A tryptophan, followed along its strand by a histidine and a proline, is the landmark of this site on a plasmid stabilization protein from Pseudomonadota. Around it lie more strand residues, loops and a helix bearing an arginine. The binder is an antibody Fv, whose heavy (HC) and light (LC) variable domains are each numbered sequentially, not by an antibody scheme. Every structure and every rise or fall in binding described here comes from computation, unchecked by measurement.

Target sequence: MRFRQLRGAIRDLDEALVHYARIHATLVRSLADEVGVARQRIGEQPDAWHPLGAGLRRYVLRRFPYTIIYRADPEEIVIVAYAHQRRRPGFWRNRLRTDE

Starting antibody: VH: EVQLQQSGPELVQPGASVKISCKTSGYTFTEYYMHWVKQSHGKSLEWIGGIDPYNGKTSYKQSFKDKATLTVDKSSSTAYMELNSLTSEDSAVYYCATDDFEYWGQGTLVTVSA VL: DILLTQSPAILSVSPGERVSFSCRASQSVNNGLHWFQQRINGSPRLLIEYVSNRASGIPSRFSGSGSGTDFTLTINSVESEDIADYYCQQTLMGHPTFGSGTKLEIK

This is the structural model for those sequences.
Amino acid sequence: MRFRQLRGAIRDLDEALVHYARIHATLVRSLADEVGVARQRIGEQPDAWHPLGAGLRRYVLRRFPYTIIYRADPEEIVIVAYAHQRRRPGFWRNRLRTDE
Amino acid sequence: EVQLQQSGPELVQPGASVKISCKTSGYTFTEYYMHWVKQSHGKSLEWIGGIDPYNGKTSYKQSFKDKATLTVDKSSSTAYMELNSLTSEDSAVYYCATDDFEYWGQGTLVTVSA
Amino acid sequence: DILLTQSPAILSVSPGERVSFSCRASQSVNNGLHWFQQRINGSPRLLIEYVSNRASGIPSRFSGSGSGTDFTLTINSVESEDIADYYCQQTLMGHPTFGSGTKLEIK
């Protein structure tokens, strides 16, 4: 299963990694590892996670306050956002129209 | 203005089926997940299942997998729930609600006569 | 399934009193906890989303707090129009689940 990330999702993840690097370098590695595991699980079972409408689903990280927002297209998984729980719910809904 | 308008009350006999409609307006039907919720008289709310109008994919609470069938009609922006093999335990008010649960239908009373 | 336990089942207060509604989750739901009001013969009405955010049009006397497994809805000064059932709900873990409800009565 191929993964593609929207620009906004790449920015979300970069901002998260920078944030945790200021706290402690081991958190950066832990976040990256959990995101890697999450993407693997999404790729193995794209329809197992909570649905949001518009073909979107969410995967909630266990150790970090982030949720992966994605859409499973026929040939790829599109990562729409890495949403921090304190962000406005649904802030990412316009990204598919603007490819952000 | 967002509105979810449900079909009217149903009085049915045991063993029958009923199909409840939820007609939506005021938002883009395919952009939001649709939930269905049961409320038995004097009791709490129970999630039945939901459907993504974009692709028709459904999810059901385990106890409702053999009871409820969720469908949508994109051309009329309407969601449907069919309940089969009705018993007195199915007598309840049934609601449709948006994926954020901010908007609810007015409820559809189903009464299964003994 | 995530169990949401509300207590007490019935709150009976006088107008103007402060009341608090308790909701306890069987496991952490992070901030995915919401509160609803349901008046007699009415549909559920979203009061508070994500623990503490008032929904559009909700009076400021309603507030929410808590985290993880323990959550509270508070009405600072109860008014007669607040007679209703109140439900908590979680939407973060598994399928949505609702609490057992607390009935608010006015003496």
């Amino acid at each position: 299963m191929r993964f593609r990330q929207l620009r906004g999702a790449i920015r979300d993840l970069d901002e998260a990694l920078v944030h945790y690097a200021r706290i402690h370098a081991t958190l950066v590695r832990s976040l990256a590892d959990e995101v890697g595991v999450a993407r693997q699980r999404i790729g193995e079972q794209p329809d197992a996670w909570h649905p949001l409408g518009a073909g979107l689903r969410r995967y909630v990280l266990r150790r970090f306050p982030y949720t992966i927002i994605y859409r499973a297209d026929p040939e790829e998984i599109v990562i729409v956002a890495y949403a921090h729980q304190r962000r406005r719910p649904g802030f990412w809904r316009n990204r598919l129209r603007t490819d952000e | 203005e967002v509105q979810l308008q449900q079909s009217g009350p149903e009085l049915v006999q045991p063993g029958a089926s009923v199909k409840i409609s939820c007609k939506t307006s005021g938002y883009t039907f395919t952009e939001y997940y649709m939930h269905w919720v049961k409320q038995s008289h004097g009791k709490s709310l129970e999630w039945i299942g939901g459907i993504d109008p974009y692709n028709g994919k459904t999810s059901y609470k385990q106890s409702f997998k053999d009871k409820a069938t969720l469908t949508v009609d994109k051309s009329s922006s309407t969601a449907y729930m069919e309940l089969n093999s009705l018993t007195s335990e199915d007598s309840a008010v049934y609601y449709c609600a948006t994926d954020d649960f901010e908007y609810w239908g007015q409820g559809t009373l189903v009464t299964v006569s003994a | 399934d995530i169990l949401l336990t509300q207590s007490p089942a019935i709150l009976s207060v006088s107008p103007g009193e402060r009341v608090s509604f308790s909701c306890r989750a069987s496991q952490s739901v992070n901030n995915g906890l919401h509160w609803f009001q349901q008046r007699i013969n009415g549909s559920p009405r979203l009061l508070i989303e994500y623990v503490s955010n008032r929904a559009s049009g909700i009076p400021s006397r309603f507030s929410g707090s808590g985290s993880g497994t323990d959550f509270t809805l508070t009405i600072n000064s109860v008014e007669s129009e607040d007679i209703a059932d109140y439900y908590c709900q979680q939407t973060l873990m598994g399928h949505p689940t609702f609490g057992s409800g607390t009935k608010l009565e006015i003496k």

Each variant makes one swap in the incumbent, the best design so far, and is compared with it.

What happens when LC Asn30 is changed to Leu? In the starting design, this CDR-L1 asparagine only grazes target Val60 and Gln85. Predicted affinity is about the same, so the incumbent stays. Leucine brushes those residues and target Leu61, while LC Leu92 gains contact with target Arg58. Such glancing contact probably buries too little of the leucine to matter.

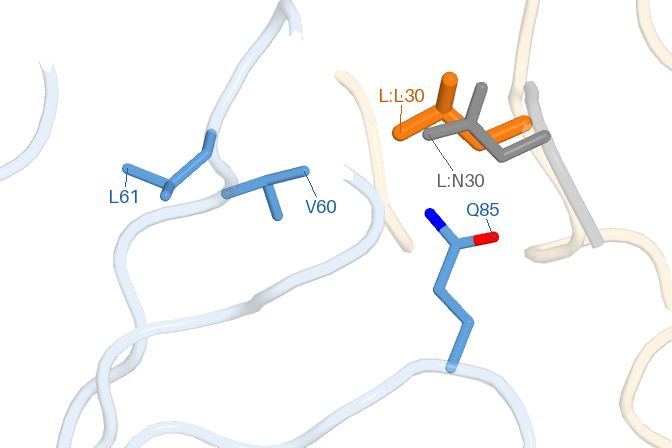
LC Asn30 to Leu beside target Val60, Leu61 and Gln85, with the old side chain gray, the new one orange and the target's residues blue. Dashes in these pictures mark polar contacts in a single prediction; some don't hold up in repeat predictions, and the text doesn't count them.

How does HC Asn55 to Asp fare? The asparagine, in CDR-H2, makes faint contact with target Gly55. The swap is predicted to weaken binding and is dropped. The variant cannot be placed reliably on the target, so contacts offer no explanation, though a second negative charge near HC Asp52 might unsettle the loop.

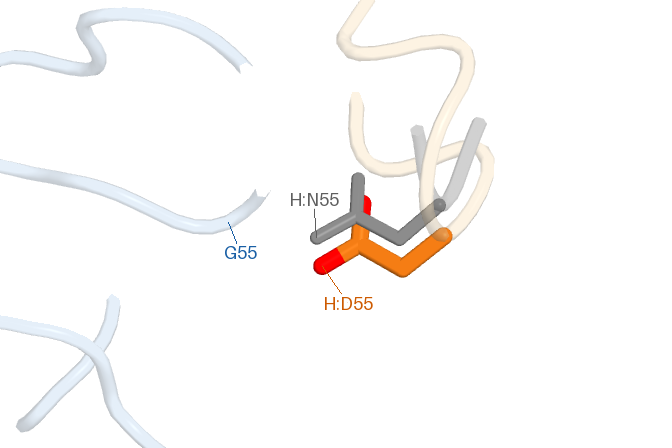
HC Asn55 to Asp near target Gly55.

And HC Tyr33 to Ile? This CDR-H1 ring lies against target Pro51, Leu52 and Gly53. Computed binding goes down sharply, and tyrosine stays. No dependable model of the complex emerges. Isoleucine is hydrophobic, but its short, branched shape presumably cannot cover this stretch of strand as a flat ring does.

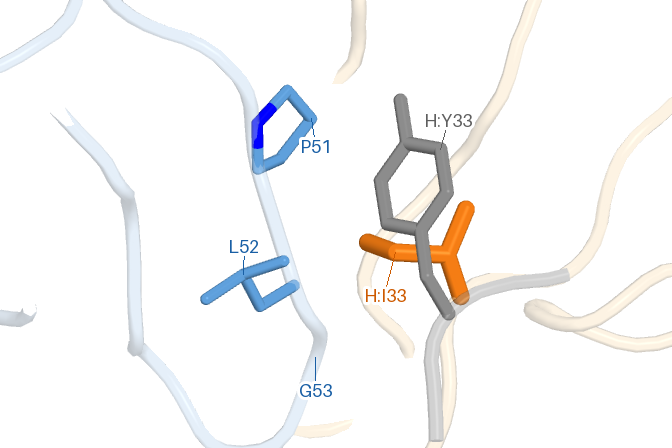
HC Tyr33 to Ile with target Pro51, Leu52 and Gly53.

What does HC Tyr32 to Asn do? This tyrosine, also in CDR-H1, rests against Arg93 on the target's helix. Predicted affinity is lower, and the swap is discarded. The variant's placement is uncertain. An aromatic ring offers arginine a broad surface to lie along, which a small amide probably cannot replace.

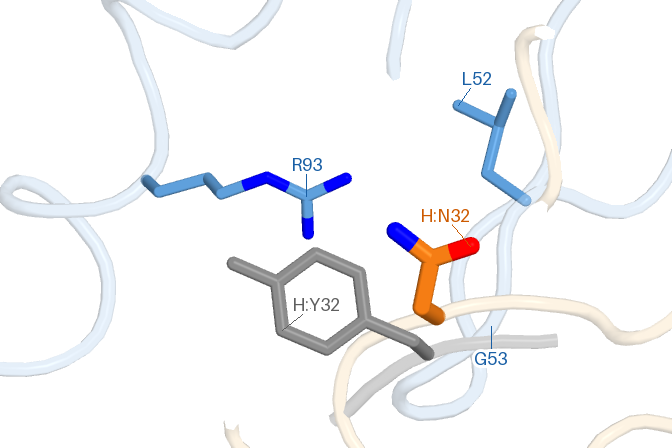
HC Tyr32 to Asn with target Leu52, Gly53 and Arg93.

What comes of changing HC Asp52 to Arg? The CDR-H2 aspartate sits against target Gly53 and hydrogen-bonds to the backbone of target Ala54 and Gly55. The swap is predicted to weaken binding greatly and is not kept. No convincing bound arrangement is found. A carboxylate is well suited to accepting hydrogen bonds from backbone NH groups, whereas arginine is a donor and probably too long for the space.

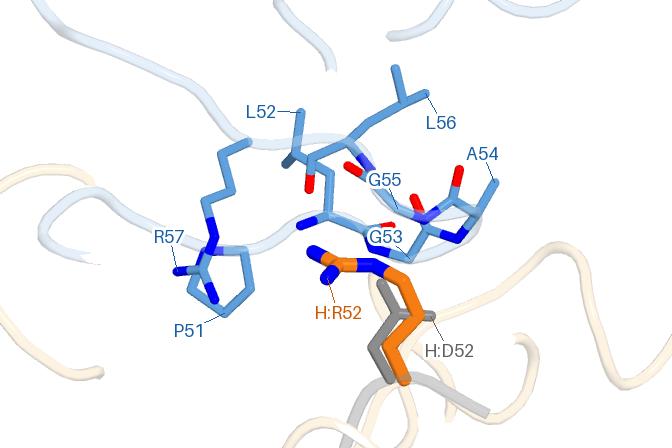
HC Asp52 to Arg, with the variant laid onto the earlier design's pose beside target Gly53, Ala54 and Gly55.

How does the design respond to HC Asp99 to Glu? This CDR-H3 aspartate forms a salt bridge with target Arg93. Computed binding goes up, and the variant becomes the incumbent. Glutamate keeps the bridge and also reaches target Leu52, while LC Leu92 gains contact with target Arg58. In this setting, the extra methylene may add some packing without sacrificing the charge pair.

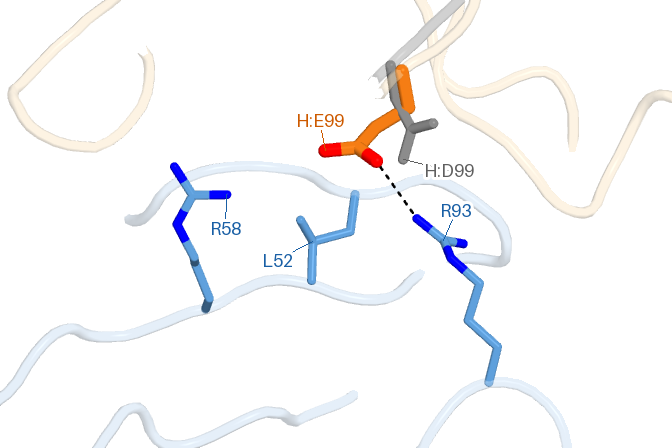
HC Asp99 to Glu with target Leu52, Arg58 and Arg93.

What follows from LC Gly32 to Ala? The glycine, in CDR-L1, has no lasting contact with the target. Predicted affinity is much higher, and this variant takes over as the incumbent, carrying HC Glu99 with it.

The new methyl group settles against target Val60, and the antibody shifts on the target. HC Tyr32 gains a hydrogen bond to target Arg93, and HC Glu99 gains a backbone hydrogen bond with target His50. Lost are the backbone bond from HC Thr30 to target Ala54, the salt bridge from HC Glu31 to target Arg97, and the contact of HC Tyr54 with target Gly55. Alanine may fill a small gap and stiffen its loop, with the benefit probably spread across the reseated interface.

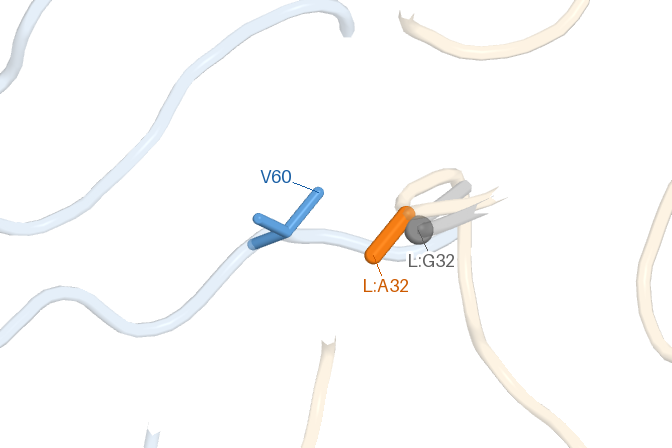
LC Gly32 to Ala beside target Val60, with the old binder laid onto the new pose.

What about HC Phe101 to Tyr? This CDR-H3 ring just skims target His50. Computed binding is essentially unchanged, and the incumbent stands. Tyrosine skims the same histidine, its hydroxyl apparently finding no partner on the target.

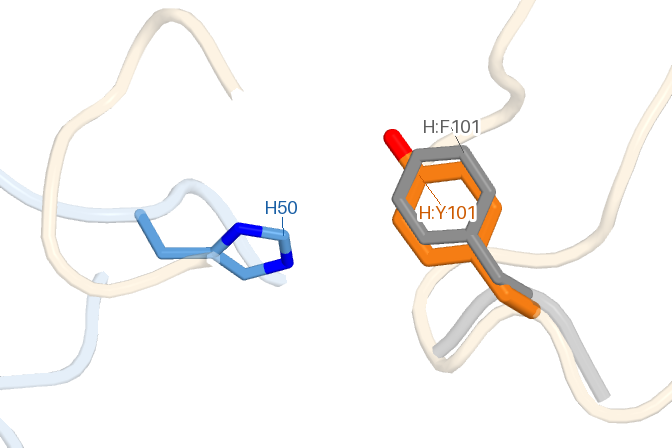
HC Phe101 to Tyr near target His50.

How does HC Asp52 to His turn out? In the incumbent, the aspartate still touches target Gly53 and bonds to the backbone of target Ala54 and Gly55. Computed binding falls steeply, so aspartate is retained.

Histidine leans on target Gly53 and Ala54 but makes neither hydrogen bond. HC Tyr33 loses its contact with target Pro51 and its backbone bond with target Leu52, and HC Tyr32 loses its bond to target Arg93. HC Glu99 gains a salt bridge to that arginine and LC Pro96 meets target His50, without making up the difference. As with arginine, a larger side chain lacking the carboxylate seems unable to hold this loop.

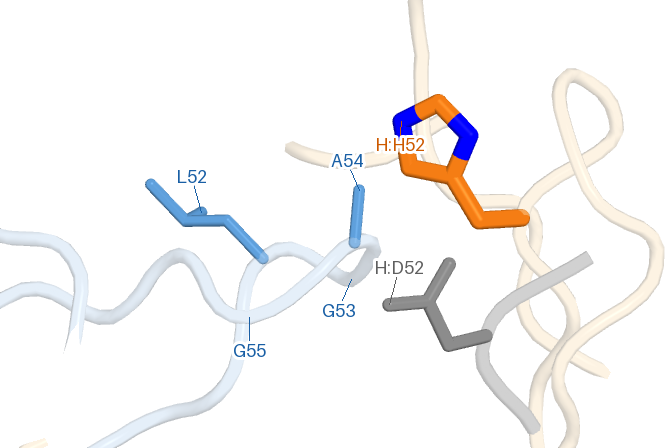
HC Asp52 to His with target Leu52, Gly53, Ala54 and Gly55.

What if HC Glu99 goes back to Asp? In the shifted arrangement, glutamate hydrogen-bonds to target His50 through both backbone and side chain, and touches target Leu52. Predicted affinity stays about level, and the incumbent keeps Glu99. Aspartate preserves the backbone bond and the Leu52 contact, trading the other bond for a salt bridge with target Arg93. LC Tyr50 also gains contact with target Arg58. With LC Ala32 present, either acid seems to find partners, so glutamate's earlier advantage appears to depend on context.

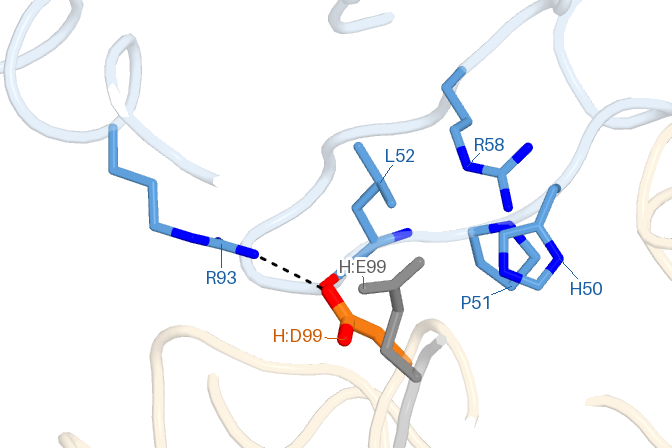
HC Glu99 to Asp with target His50, Leu52, Arg58 and Arg93.

What is the effect of HC Tyr54 to Ser? This CDR-H2 tyrosine rests on target Ala54. Computed binding hardly moves, and the swap is not adopted. Serine makes only light contact with target Ala54 and Gly55, suggesting that the ring contributes little here.

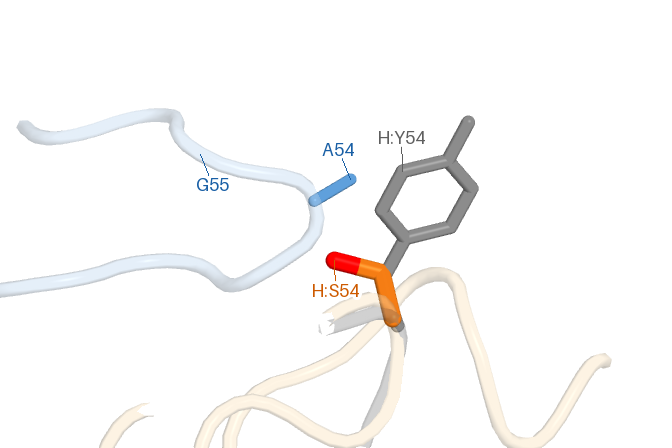
HC Tyr54 to Ser near target Ala54 and Gly55.

Where does HC Tyr33 to Arg lead? The tyrosine covers target Pro51, Leu52 and Gly53, and its backbone bonds to that of Leu52. Predicted affinity is far lower, leaving the incumbent in place. The variant has no trustworthy docked structure. A flexible, charged side chain is probably a poor substitute for a ring on this nonpolar patch.

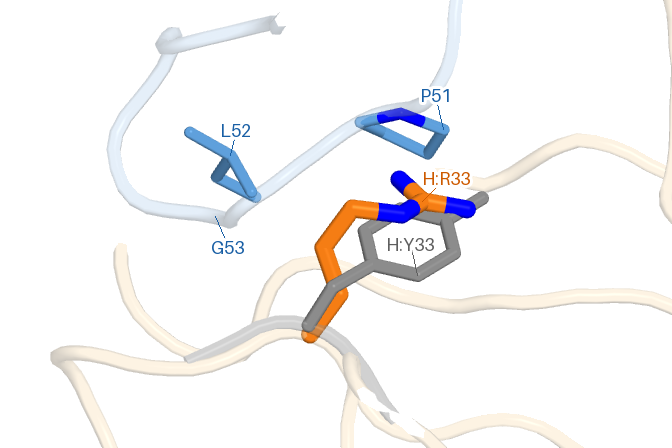
HC Tyr33 to Arg, with the variant laid onto the earlier design's pose beside target Pro51, Leu52 and Gly53.

How about LC Asn31 to Tyr? This CDR-L1 asparagine pairs backbone to backbone with target Leu61, hydrogen-bonds to the backbone of target Arg62, and lies against that arginine. The swap is predicted to weaken binding and is set aside. Tyrosine spreads over target Arg62, Arg63, Phe64 and Gln85, but the hydrogen bonds disappear. Broader contact apparently does not repay the loss of well-aligned bonds to the target's backbone.

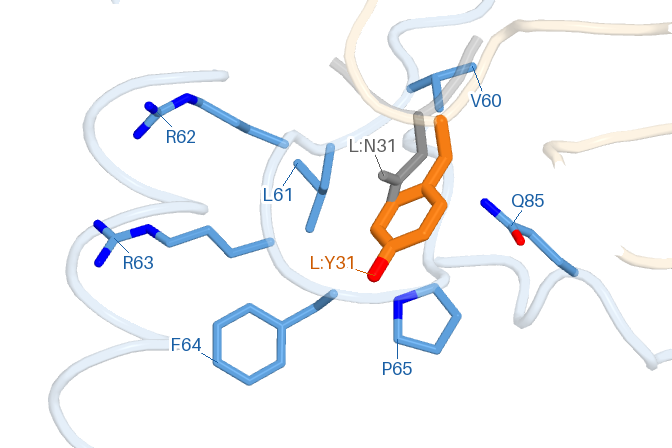
LC Asn31 to Tyr with target Leu61, Arg62, Arg63, Phe64 and Gln85.

What happens with LC Tyr50 to Leu? The CDR-L2 tyrosine presses against target Val60 and Gln85. Computed binding is much as before, and the incumbent remains. Leucine keeps both contacts, although hydrogen bonds from LC Asn53 to target Arg86 and from the LC Thr91 backbone to target Arg58 are lost. Hydrophobic bulk seems sufficient here, but the contacts do not explain why those losses cost so little.

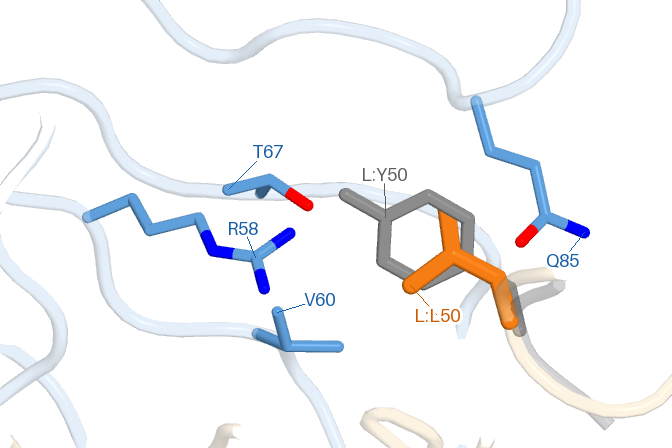
LC Tyr50 to Leu with target Arg58, Val60, Thr67 and Gln85.

What does HC Thr30 to Ile bring? Since the shift, this CDR-H1 threonine has only fleeting contact with target Ala54. The swap is predicted to leave binding about where it was, and threonine stays. Isoleucine is just as loosely engaged, so the position is probably too peripheral for its side chain to count.

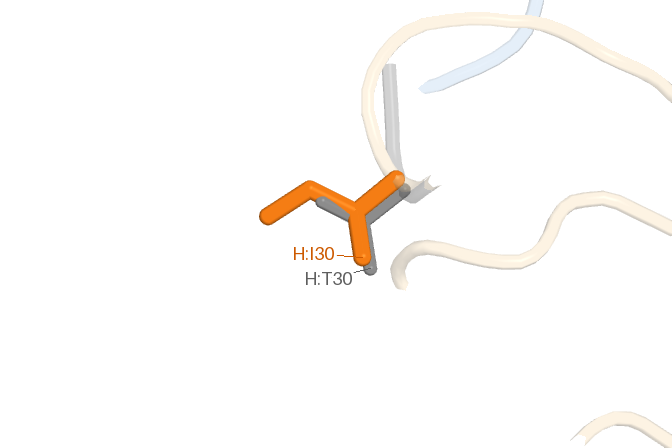
HC Thr30 to Ile, with no target residue close enough to be drawn.

And how does HC Tyr33 to Phe compare? The tyrosine lies across target Pro51, Leu52 and Gly53, with its backbone bonded to that of Leu52. Predicted affinity is similar, and the incumbent is kept. Phenylalanine loses the Gly53 contact but preserves the rest. Set beside isoleucine and arginine, this suggests that the ring matters and the hydroxyl is dispensable.

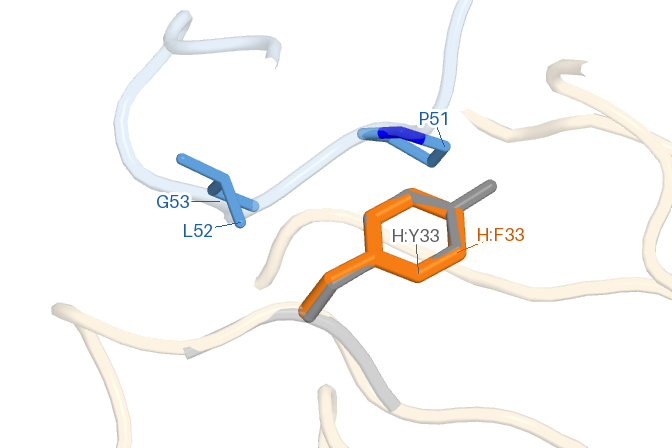
HC Tyr33 to Phe with target Pro51, Leu52 and Gly53.

The best design overall combines HC Asp99 to Glu with LC Gly32 to Ala. Its predicted affinity is much higher than that of the starting antibody, and its interface is modelled with confidence.

Final antibody: VH: EVQLQQSGPELVQPGASVKISCKTSGYTFTEYYMHWVKQSHGKSLEWIGGIDPYNGKTSYKQSFKDKATLTVDKSSSTAYMELNSLTSEDSAVYYCATEDFEYWGQGTLVTVSA VL: DILLTQSPAILSVSPGERVSFSCRASQSVNNALHWFQQRINGSPRLLIEYVSNRASGIPSRFSGSGSGTDFTLTINSVESEDIADYYCQQTLMGHPTFGSGTKLEIK

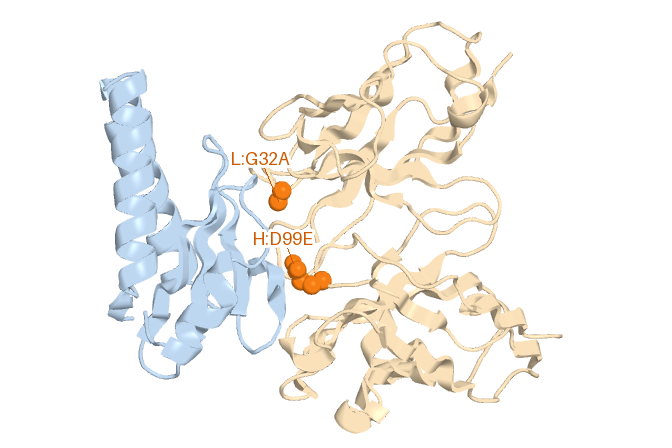
The whole final complex, with the target pale blue, the binder pale orange and the side chains that differ from the start as orange spheres.

What, then, does this target want from a binder? On the heavy chain, the predictions favor an aromatic ring at HC 33 over target Pro51 and Leu52, aspartate at HC 52 to bond with the backbone of target Ala54 and Gly55, and tyrosine at HC 32 against target Arg93. HC 99 suits either acid once LC Ala32 is present.

On the light chain, they favor alanine over glycine at LC 32, against target Val60, and asparagine at LC 31, bonding to the backbone of target Leu61 and Arg62. In the final model, LC residues 91 to 94 also engage target Ala48, Trp49, His50 and Arg58, though no swap tests them. HC 30, 54 and 101 and LC 50 tolerate the swaps tried, as does LC 30 before the shift.

The predictions argue against replacing the ring at HC 32 or HC 33 with a nonaromatic side chain, putting aspartate at HC 55, and trading the hydrogen bonds of HC Asp52 or LC Asn31 for bulk.